# Shaping a minibinder for an Asgard GTP-binding protein

The target is a GTP-binding protein from the Asgard group.

Target sequence: MSYKILEFNIAIVGPRDAGKTKLFPEIRDKKKTEREVILSEVESDVHLKLQRIHTPFDKDSIDFSEFDGIIGVYDATSIDTYEELKESLLSIKHEMEKKPLFIVGNKLNPGEPCATENTVTTDIGYNKVIFCMSEYKSRKEFEIRLRWFAADLVRRLER

Starting binder sequence: MSEFQKLIRKFIRKVWDLSDELSQEEFKAVRAAGDKMLLIRDEGAFTEEGREEIIAALEEVLEKTDFEHEEMKNFLEEHLEVIKAL

The predicted pose of the binder on its target:
């Protein structure tokens, strides 16, 4: 059975040290980064072409129209990283709100997270946000939510 | 592919197809049920216990969420009845 191969350009946005590389080890190389997501329900082999973008950024220096979606990452133990991510995503909302958005709170240590799903989805206010609080010891929820994000990319391509 | 596996696939595709039409609250609810189905599929837990977990998840969604989206509500009700009848 041959799956349809689909490629999407994805910006991975977030503060330095928010743990983007722990979620996506592929971006460590910086030369060519890609995450393969197999979606058997729509017979698609999705290749996410990842580009790391550190916050804060000058929105006028980056052409966000080249990205099909955004993955935003913050350190769930640091309110400052959440506030920086939030400010950055709001600065490009008018350009990107119709594209898939996946926000990951990267919880590297035990304790209460600084922002949770309800807070994030209310603050950001994009049309529809996929959220995950990613625990270091278990990536099952992150991997499932990444599949929902990839599925949204495929669906928007097909209308 | 078993009937159980086909029903999981059908549910996931339906949620994907309708996701833009759902409110954030509606989408979050059906995604929670979909998350359980994907976990069952990933673990290969095509068992009576797995079926009962899906039934419970769907019943909870229908009980706790006031769906304004009629097509999704009808699908959830029909899908629940089909899974119960396996």
């Amino acid at each position: 059975m041959s799956y349809k191969i689909l490629e999407f350009n994805i910006a991975i946005v977030g503060p330095r040290d928010a743990g983007k590389t722990k979620l996506f080890p592929e971006i460590r190389d910086k030369k060519k980064t890609e995450r393969e997501v197999i979606l058997s329900e729509v017979e698609s082999d999705v290749h996410l072409k990842l580009q790391r973008i550190h916050t804060p950024f000058d929105k006028d220096s980056i052409d966000f129209s080249e990205f099909d979606g955004i993955i935003g990452v913050y350190d769930a133990t640091s309110i400052d990283t959440y506030e920086e991510l939030k400010e950055s995503l709001l600065s490009i909302k008018h350009e990107m709100e119709k594209k898939p958005l996946f926000i990951v709170g990267n919880k590297l240590n035990p304790g209460e997270p600084c922002a949770t799903e309800n807070t994030v989805t209310t603050d950001i206010g994009y049309n529809k946000v996929i959220f995950c609080m990613s625990e270091y010891k278990s990536r099952k929820e992150f991997e499932i939510r990444l599949r929902w994000f990839a599925a949204d990319l495929v669906r928007r391509l097909e209308r | 592919m078993s009937e159980f596996q086909k029903l999981i696939r059908k549910f996931i595709r339906k949620v994907w197809d309708l996701s833009d039409e759902l409110s954030q609250e509606e989408f979050k609810a059906v995604r929670a049920a979909g998350d359980k189905m994907l976990l069952i599929r990933d673990e290969g837990a095509f068992t009576e216990e797995g079926r009962e977990e899906i039934i419970a998840a769907l019943e909870e969604v229908l009980e706790k969420t006031d769906f304004e989206h009629e097509e999704m509500k009808n699908f959830l009700e029909e899908h629940l009845e089909v899974i119960k009848a396996l």

Every structure and every effect on binding described here comes from computation, not experiment.

## 1. D35W

When D35W is introduced into the starting design, our first reference, predicted binding is weakened. Asp35, on binder helix 2, lies against target Ile144, forms a salt bridge with Arg145 and hydrogen-bonds to Trp148. Tryptophan is much larger and uncharged, so it probably cannot fill this role, although the variant cannot be placed reliably on the target. We keep Asp35.

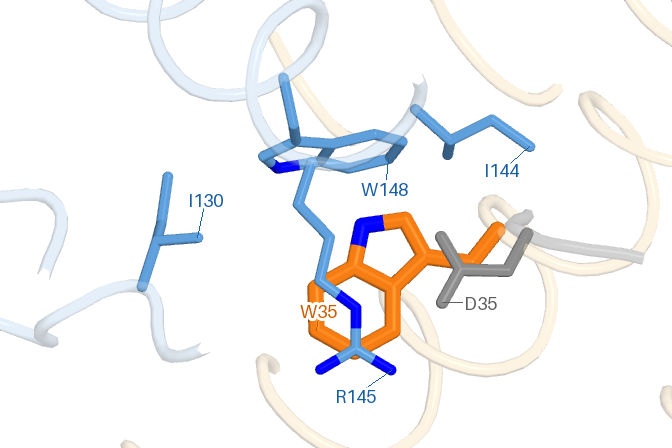
D35W, with the old side chain in gray, the new one in orange, and target Ile144, Arg145 and Trp148 in blue. The close-ups each come from a single predicted structure, whose polar contacts are dashed; some don't hold up in repeat predictions, and the text doesn't count them.

## 2. L39I

The computed verdict on L39I is essentially unchanged binding. On binder helix 2, both leucine and isoleucine rest against target Ile144, suggesting that either hydrophobic shape serves. Binder Phe27 also picks up a contact with target Ile130, without evident benefit. The reference stays.

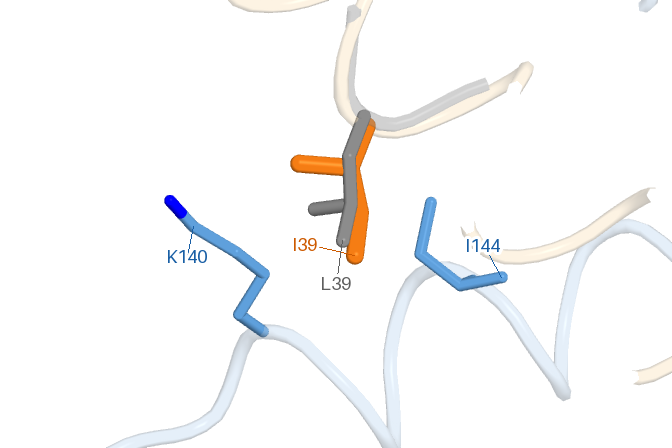
L39I beside target Lys140 and Ile144.

## 3. E3K, Q5E, R9K and W16F

When E3K, Q5E, R9K and W16F are introduced, the modelled complex is about as tight as before. All four lie on binder helix 1, where positions 3 and 5 make no lasting target contact. Lys9 keeps arginine's packing on target Glu41 and its salt bridge to Glu43, but loses a hydrogen bond to the Ser40 backbone.

Binder Phe16 still covers target Val42 and Ala151, trading a backbone hydrogen bond to Arg155 for packing against Val154, Arg155 and Glu158. Another aromatic ring therefore seems tolerable here. None of the four is carried forward.

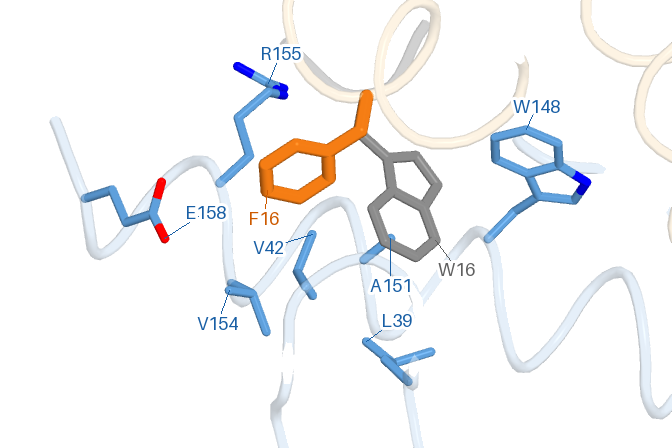
W16F among target Val42, Ala151, Val154, Arg155 and Glu158.

## 4. R9K and R31Q

On this prediction, R9K with R31Q would make binding stronger. Binder Lys9 again holds target Glu41 and Glu43. On helix 2, binder Arg31 forms a salt bridge with target Glu117 but also sits close to the positive Arg145. Glutamine gives up that bridge and hydrogen-bonds to Arg145 instead, while still packing against it and Trp148.

Relief of charge repulsion is a plausible explanation, though neither mutation is tested alone. Both enter the reference.

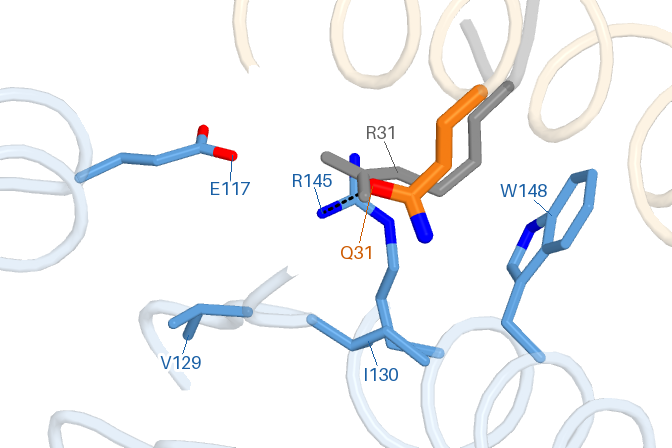
R31Q with target Glu117, Arg145 and Trp148.

## 5. S19G, K28L, Q31E and D42E

Following S19G, K28L, Q31E and D42E, the complex is predicted to be far less stable. On binder helix 1, Gly19 loses serine's hydrogen bond to target Arg155. On helix 2, Leu28 loses lysine's hydrogen bond to target Asn118.

Binder Glu31 gains a salt bridge to target Arg145 but brings negative charge near Glu117, mirroring the difficulty with arginine. Lengthening binder Asp42 to glutamate breaks its bridge to target Arg147 and puts it near Glu143, another like charge. Any of these may contribute, and all four are discarded.

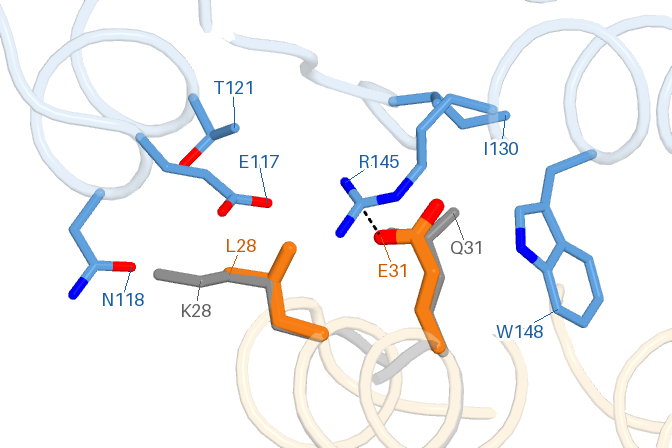
Q31E and K28L with target Glu117, Asn118, Arg145 and Trp148.

## 6. E78K

Once E78K is in the sequence, affinity is expected to stay about the same. Position 78, on binder helix 4, has no persistent target contact with either side chain, which probably explains why reversing its charge matters little. We keep Glu78.

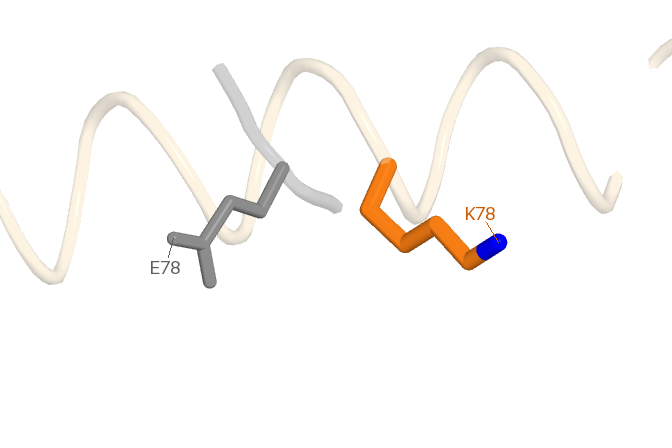
E78K, with no target residue near enough to draw.

## 7. L38M

When L38M is introduced into the reference, predicted binding improves. Leu38, on binder helix 2, packs only against target Ile144, whereas methionine reaches Ile144, Arg147 and Trp148. Its longer, flexible side chain appears to fit this surface more fully. This single mutation earns the credit and joins the reference.

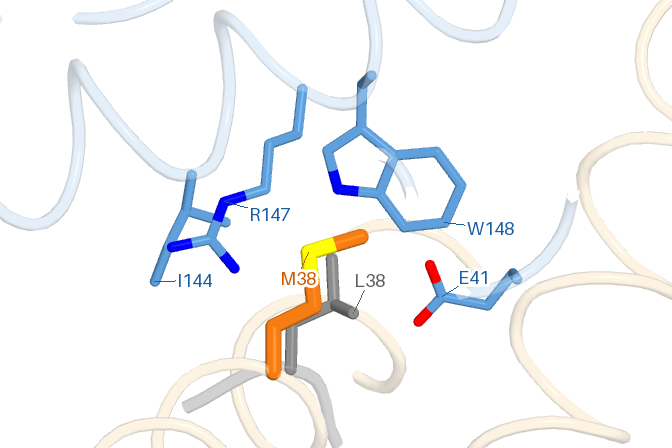
L38M with target Ile144, Arg147 and Trp148.

## 8. D20E, F27Q, D35A and L39A

The computed verdict on D20E, F27Q, D35A and L39A is greatly reduced binding. Glu20, on binder helix 1, preserves the salt bridges to target Arg155 and Arg159, but helix 2 loses much of its grip. Gln27 only grazes target Lys128, against which phenylalanine packs. Ala35 can form neither the bridge to target Arg145 nor the hydrogen bond to Trp148, and Ala39 gives up most of leucine's contact with target Lys140 and Ile144.

These combined losses probably explain the drop. The reference is retained.

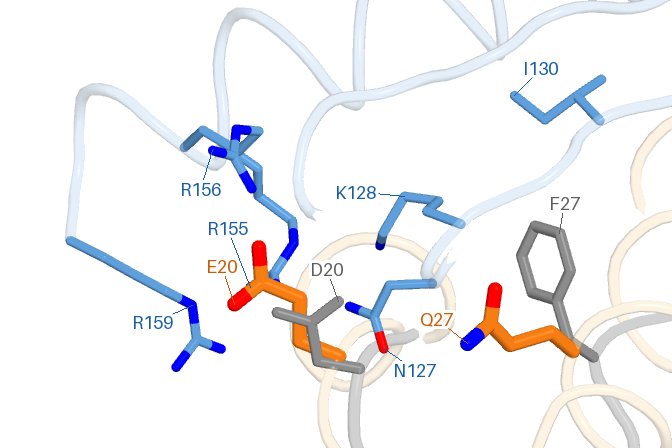
D20E and F27Q with target Lys128, Ile130, Arg155 and Arg159.

## 9. K28Q

When K28Q is introduced, the modelled complex is scarcely different in strength. On binder helix 2, glutamine lies against target Glu117 as lysine does, and hydrogen-bonds to Thr121 in place of Asn118. A polar side chain seems sufficient here, even without positive charge. The reference keeps Lys28.

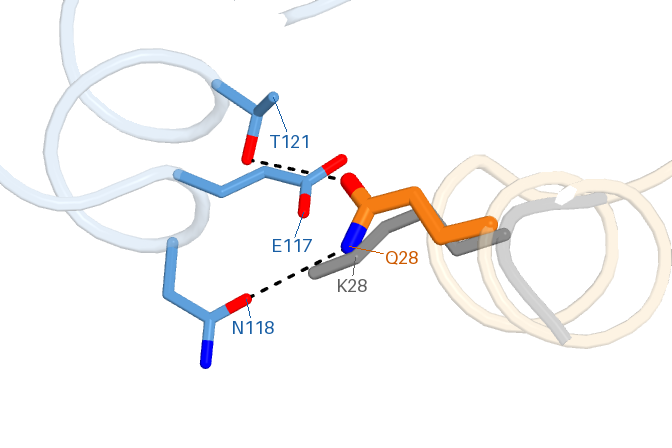
K28Q with target Glu117, Asn118 and Thr121.

## 10. F11G

On this prediction, F11G would strengthen binding. Neither residue at this position on binder helix 1 makes steady target contact. Elsewhere, binder Arg13 and Asp20 gain salt bridges to target Glu43 and Arg156 respectively, and binder Trp16 reaches target Arg147, while binder Gln31 loses its hydrogen bond to target Arg145.

Removing the ring may let the helix settle differently, but glycine usually destabilizes helices, and no direct contact explains the gain. Gly11 is carried forward.

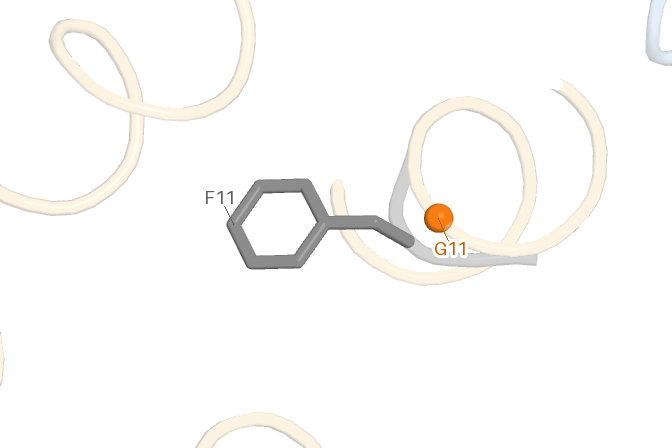
F11G, with no target residue within drawing range.

## 11. R13Y and K28A

Following R13Y and K28A, the complex is computed to be less stable. Arg13, on binder helix 1, hydrogen-bonds to the backbone of target Glu41 and pairs with Glu43. Tyrosine retains only the packing against target Val42, and binder Lys9 loses its own bridge to Glu43. On helix 2, Ala28 cannot hydrogen-bond to target Asn118.

The acidic target loop probably prefers a positive partner, though the two mutations' effects cannot be separated. Neither is kept.

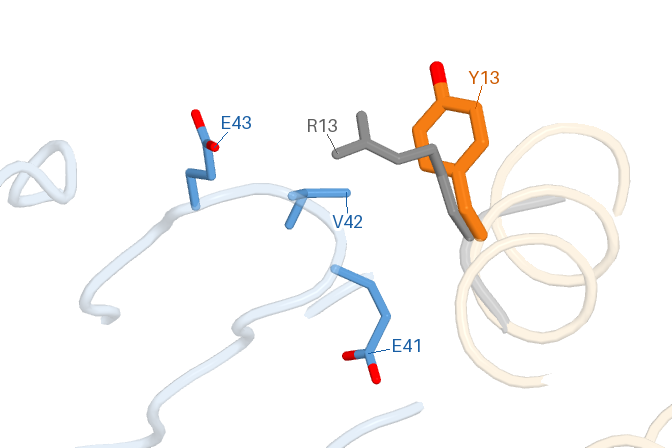
R13Y beside target Glu41, Val42 and Glu43.

## 12. S23E, F27Y, G34S and D35R

Once S23E, F27Y, G34S and D35R are in the sequence, expected affinity is far lower. No trustworthy bound arrangement emerges, so we reason from the reference. There, Ser23 in the binder's loop brushes target Lys128. On helix 2, Phe27 packs against target Lys128, Ile130 and Trp148, and Gly34 just touches that tryptophan.

Larger, more polar groups might crowd this patch, and binder Arg35 would plausibly repel target Arg145, the partner of Asp35. All four are dropped.

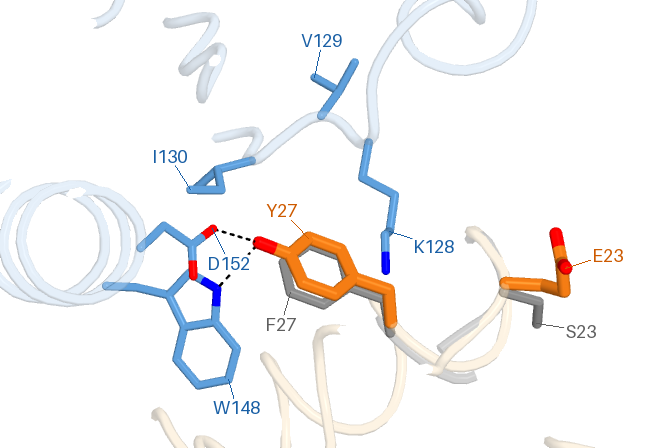
F27Y and S23E with target Lys128, Ile130 and Trp148.

## 13. L22E, S23Q, D35S and E43G

When L22E, S23Q, D35S and E43G are introduced into the reference, predicted binding is severely weakened. Again the binder's placement is uncertain. In the reference, loop residue Leu22 makes a backbone hydrogen bond to target Lys128, which Ser23 skims. On helix 2, Asp35 and Glu43 pair with target Arg145 and Lys140 respectively.

Removing both negative charges is a likely cost, though the loop mutations may also matter. The reference stands.

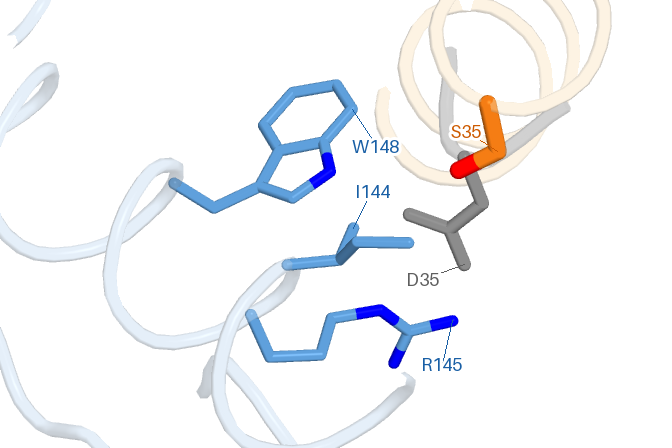
D35S, with the variant laid onto the reference's pose, beside target Ile144, Arg145 and Trp148.

## 14. V15L, D20S, F27L and K28Q

The computed verdict on V15L, D20S, F27L and K28Q is improved binding. On binder helix 1, Ser20 keeps a backbone hydrogen bond to target Lys128. It surrenders aspartate's bridges to target Arg155, Arg156 and Arg159, but also removes a negative charge near Asp152. Binder Asp17 and Glu21 now pair with Arg155 instead.

Binder Leu15 and Leu27 touch the target more lightly than their predecessors, and Gln28 preserves the contacts with target Glu117 and Asn118. Rearranged charge pairing may outweigh the lost packing, but the contacts do not settle the cause. All four enter the reference together.

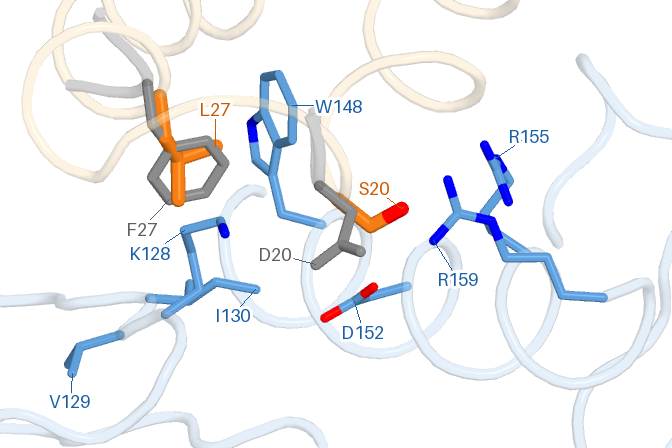
D20S and F27L with target Lys128, Trp148, Asp152, Arg155 and Arg159.

## 15. W16I, S19P, S23T and D42R

When W16I, S19P, S23T and D42R are introduced, the modelled complex is weaker. On binder helix 1, Ile16 keeps part of tryptophan's footprint but no longer reaches target Leu39, Val42 or Arg147. Pro19 loses serine's packing on target Trp148 and may distort the helix, while loop residue Thr23 makes no lasting contact.

On helix 2, Arg42 pairs with target Glu143, replacing aspartate's bridge to Arg147. Binder Lys9 and Arg13 both lose their bridges to target Glu43. New contacts elsewhere apparently fail to compensate, and we keep the reference.

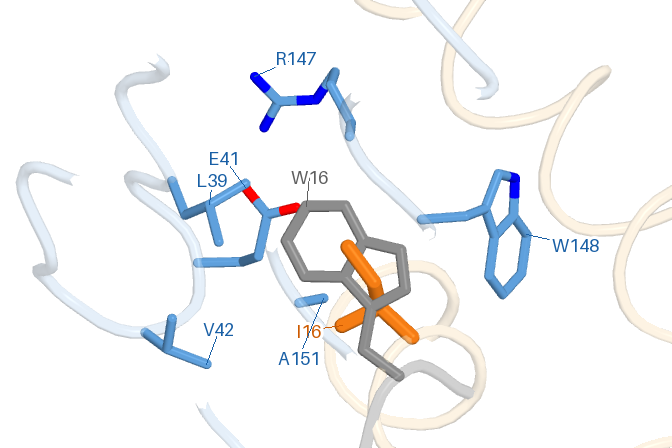
W16I among target Leu39, Val42, Arg147, Trp148 and Ala151.

## 16. S23Q

On this prediction, S23Q would make little difference to binding. Serine and glutamine in this binder loop both only skim target Lys128, so the extra length seems to add nothing. Ser23 stays.

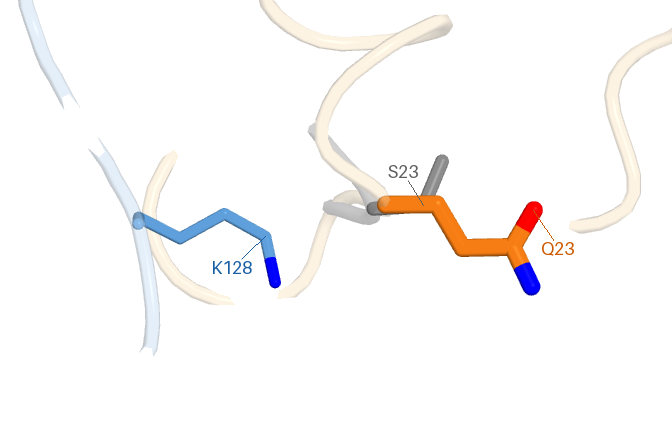
S23Q beside target Lys128.

## The resulting design and what the target favors

The best design is variant 14, which carries R9K, F11G, V15L, D20S, F27L, K28Q, R31Q and L38M. Its predicted binding is far better than that of the starting design, and its interface is modelled with confidence.

Final binder sequence: MSEFQKLIKKGIRKLWDLSSELSQEELQAVQAAGDKMMLIRDEGAFTEEGREEIIAALEEVLEKTDFEHEEMKNFLEEHLEVIKAL

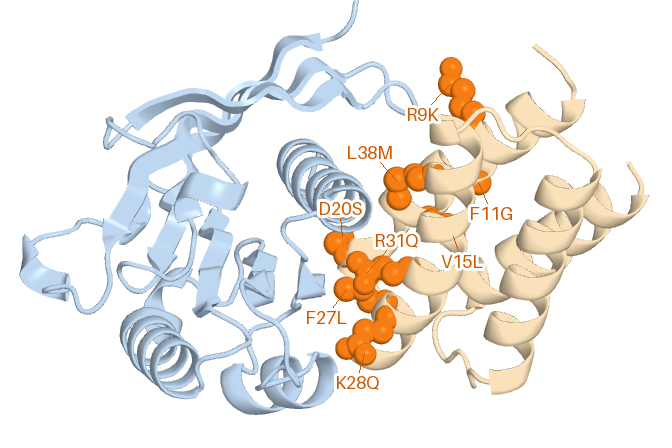
The whole final complex, with the target in pale blue, the binder in pale orange and the side chains that differ from the start as orange spheres.

The predictions favor an interface carried by binder helices 1 and 2. On helix 1, they favor positive side chains at 9 and 13 for target Glu41 and Glu43, and a large aromatic at 16 for the surface around target Val42 and Ala151. Acidic residues at 17 and 21 engage target Arg155, alongside a small neutral residue at 20. Glycine is preferred to phenylalanine at 11, apparently indirectly.

On helix 2, they favor a hydrogen-bonding side chain at 28 and neutral glutamine at 31, between the opposite charges of target Glu117 and Arg145. Methionine at 38 and leucine or isoleucine at 39 cover target Ile144. Binder Asp35, Asp42 and Glu43 answer target Arg145, Arg147 and Lys140 respectively.

Above all, the predictions argue against replacing binder Asp35, since every variant that does so fares worse. More tentatively, because the evidence comes from combined mutations, they discourage a charge at binder position 31, a nonpolar residue at 28, glycine or proline at 19, and the loss of Arg13, Asp42 or the ring at 16.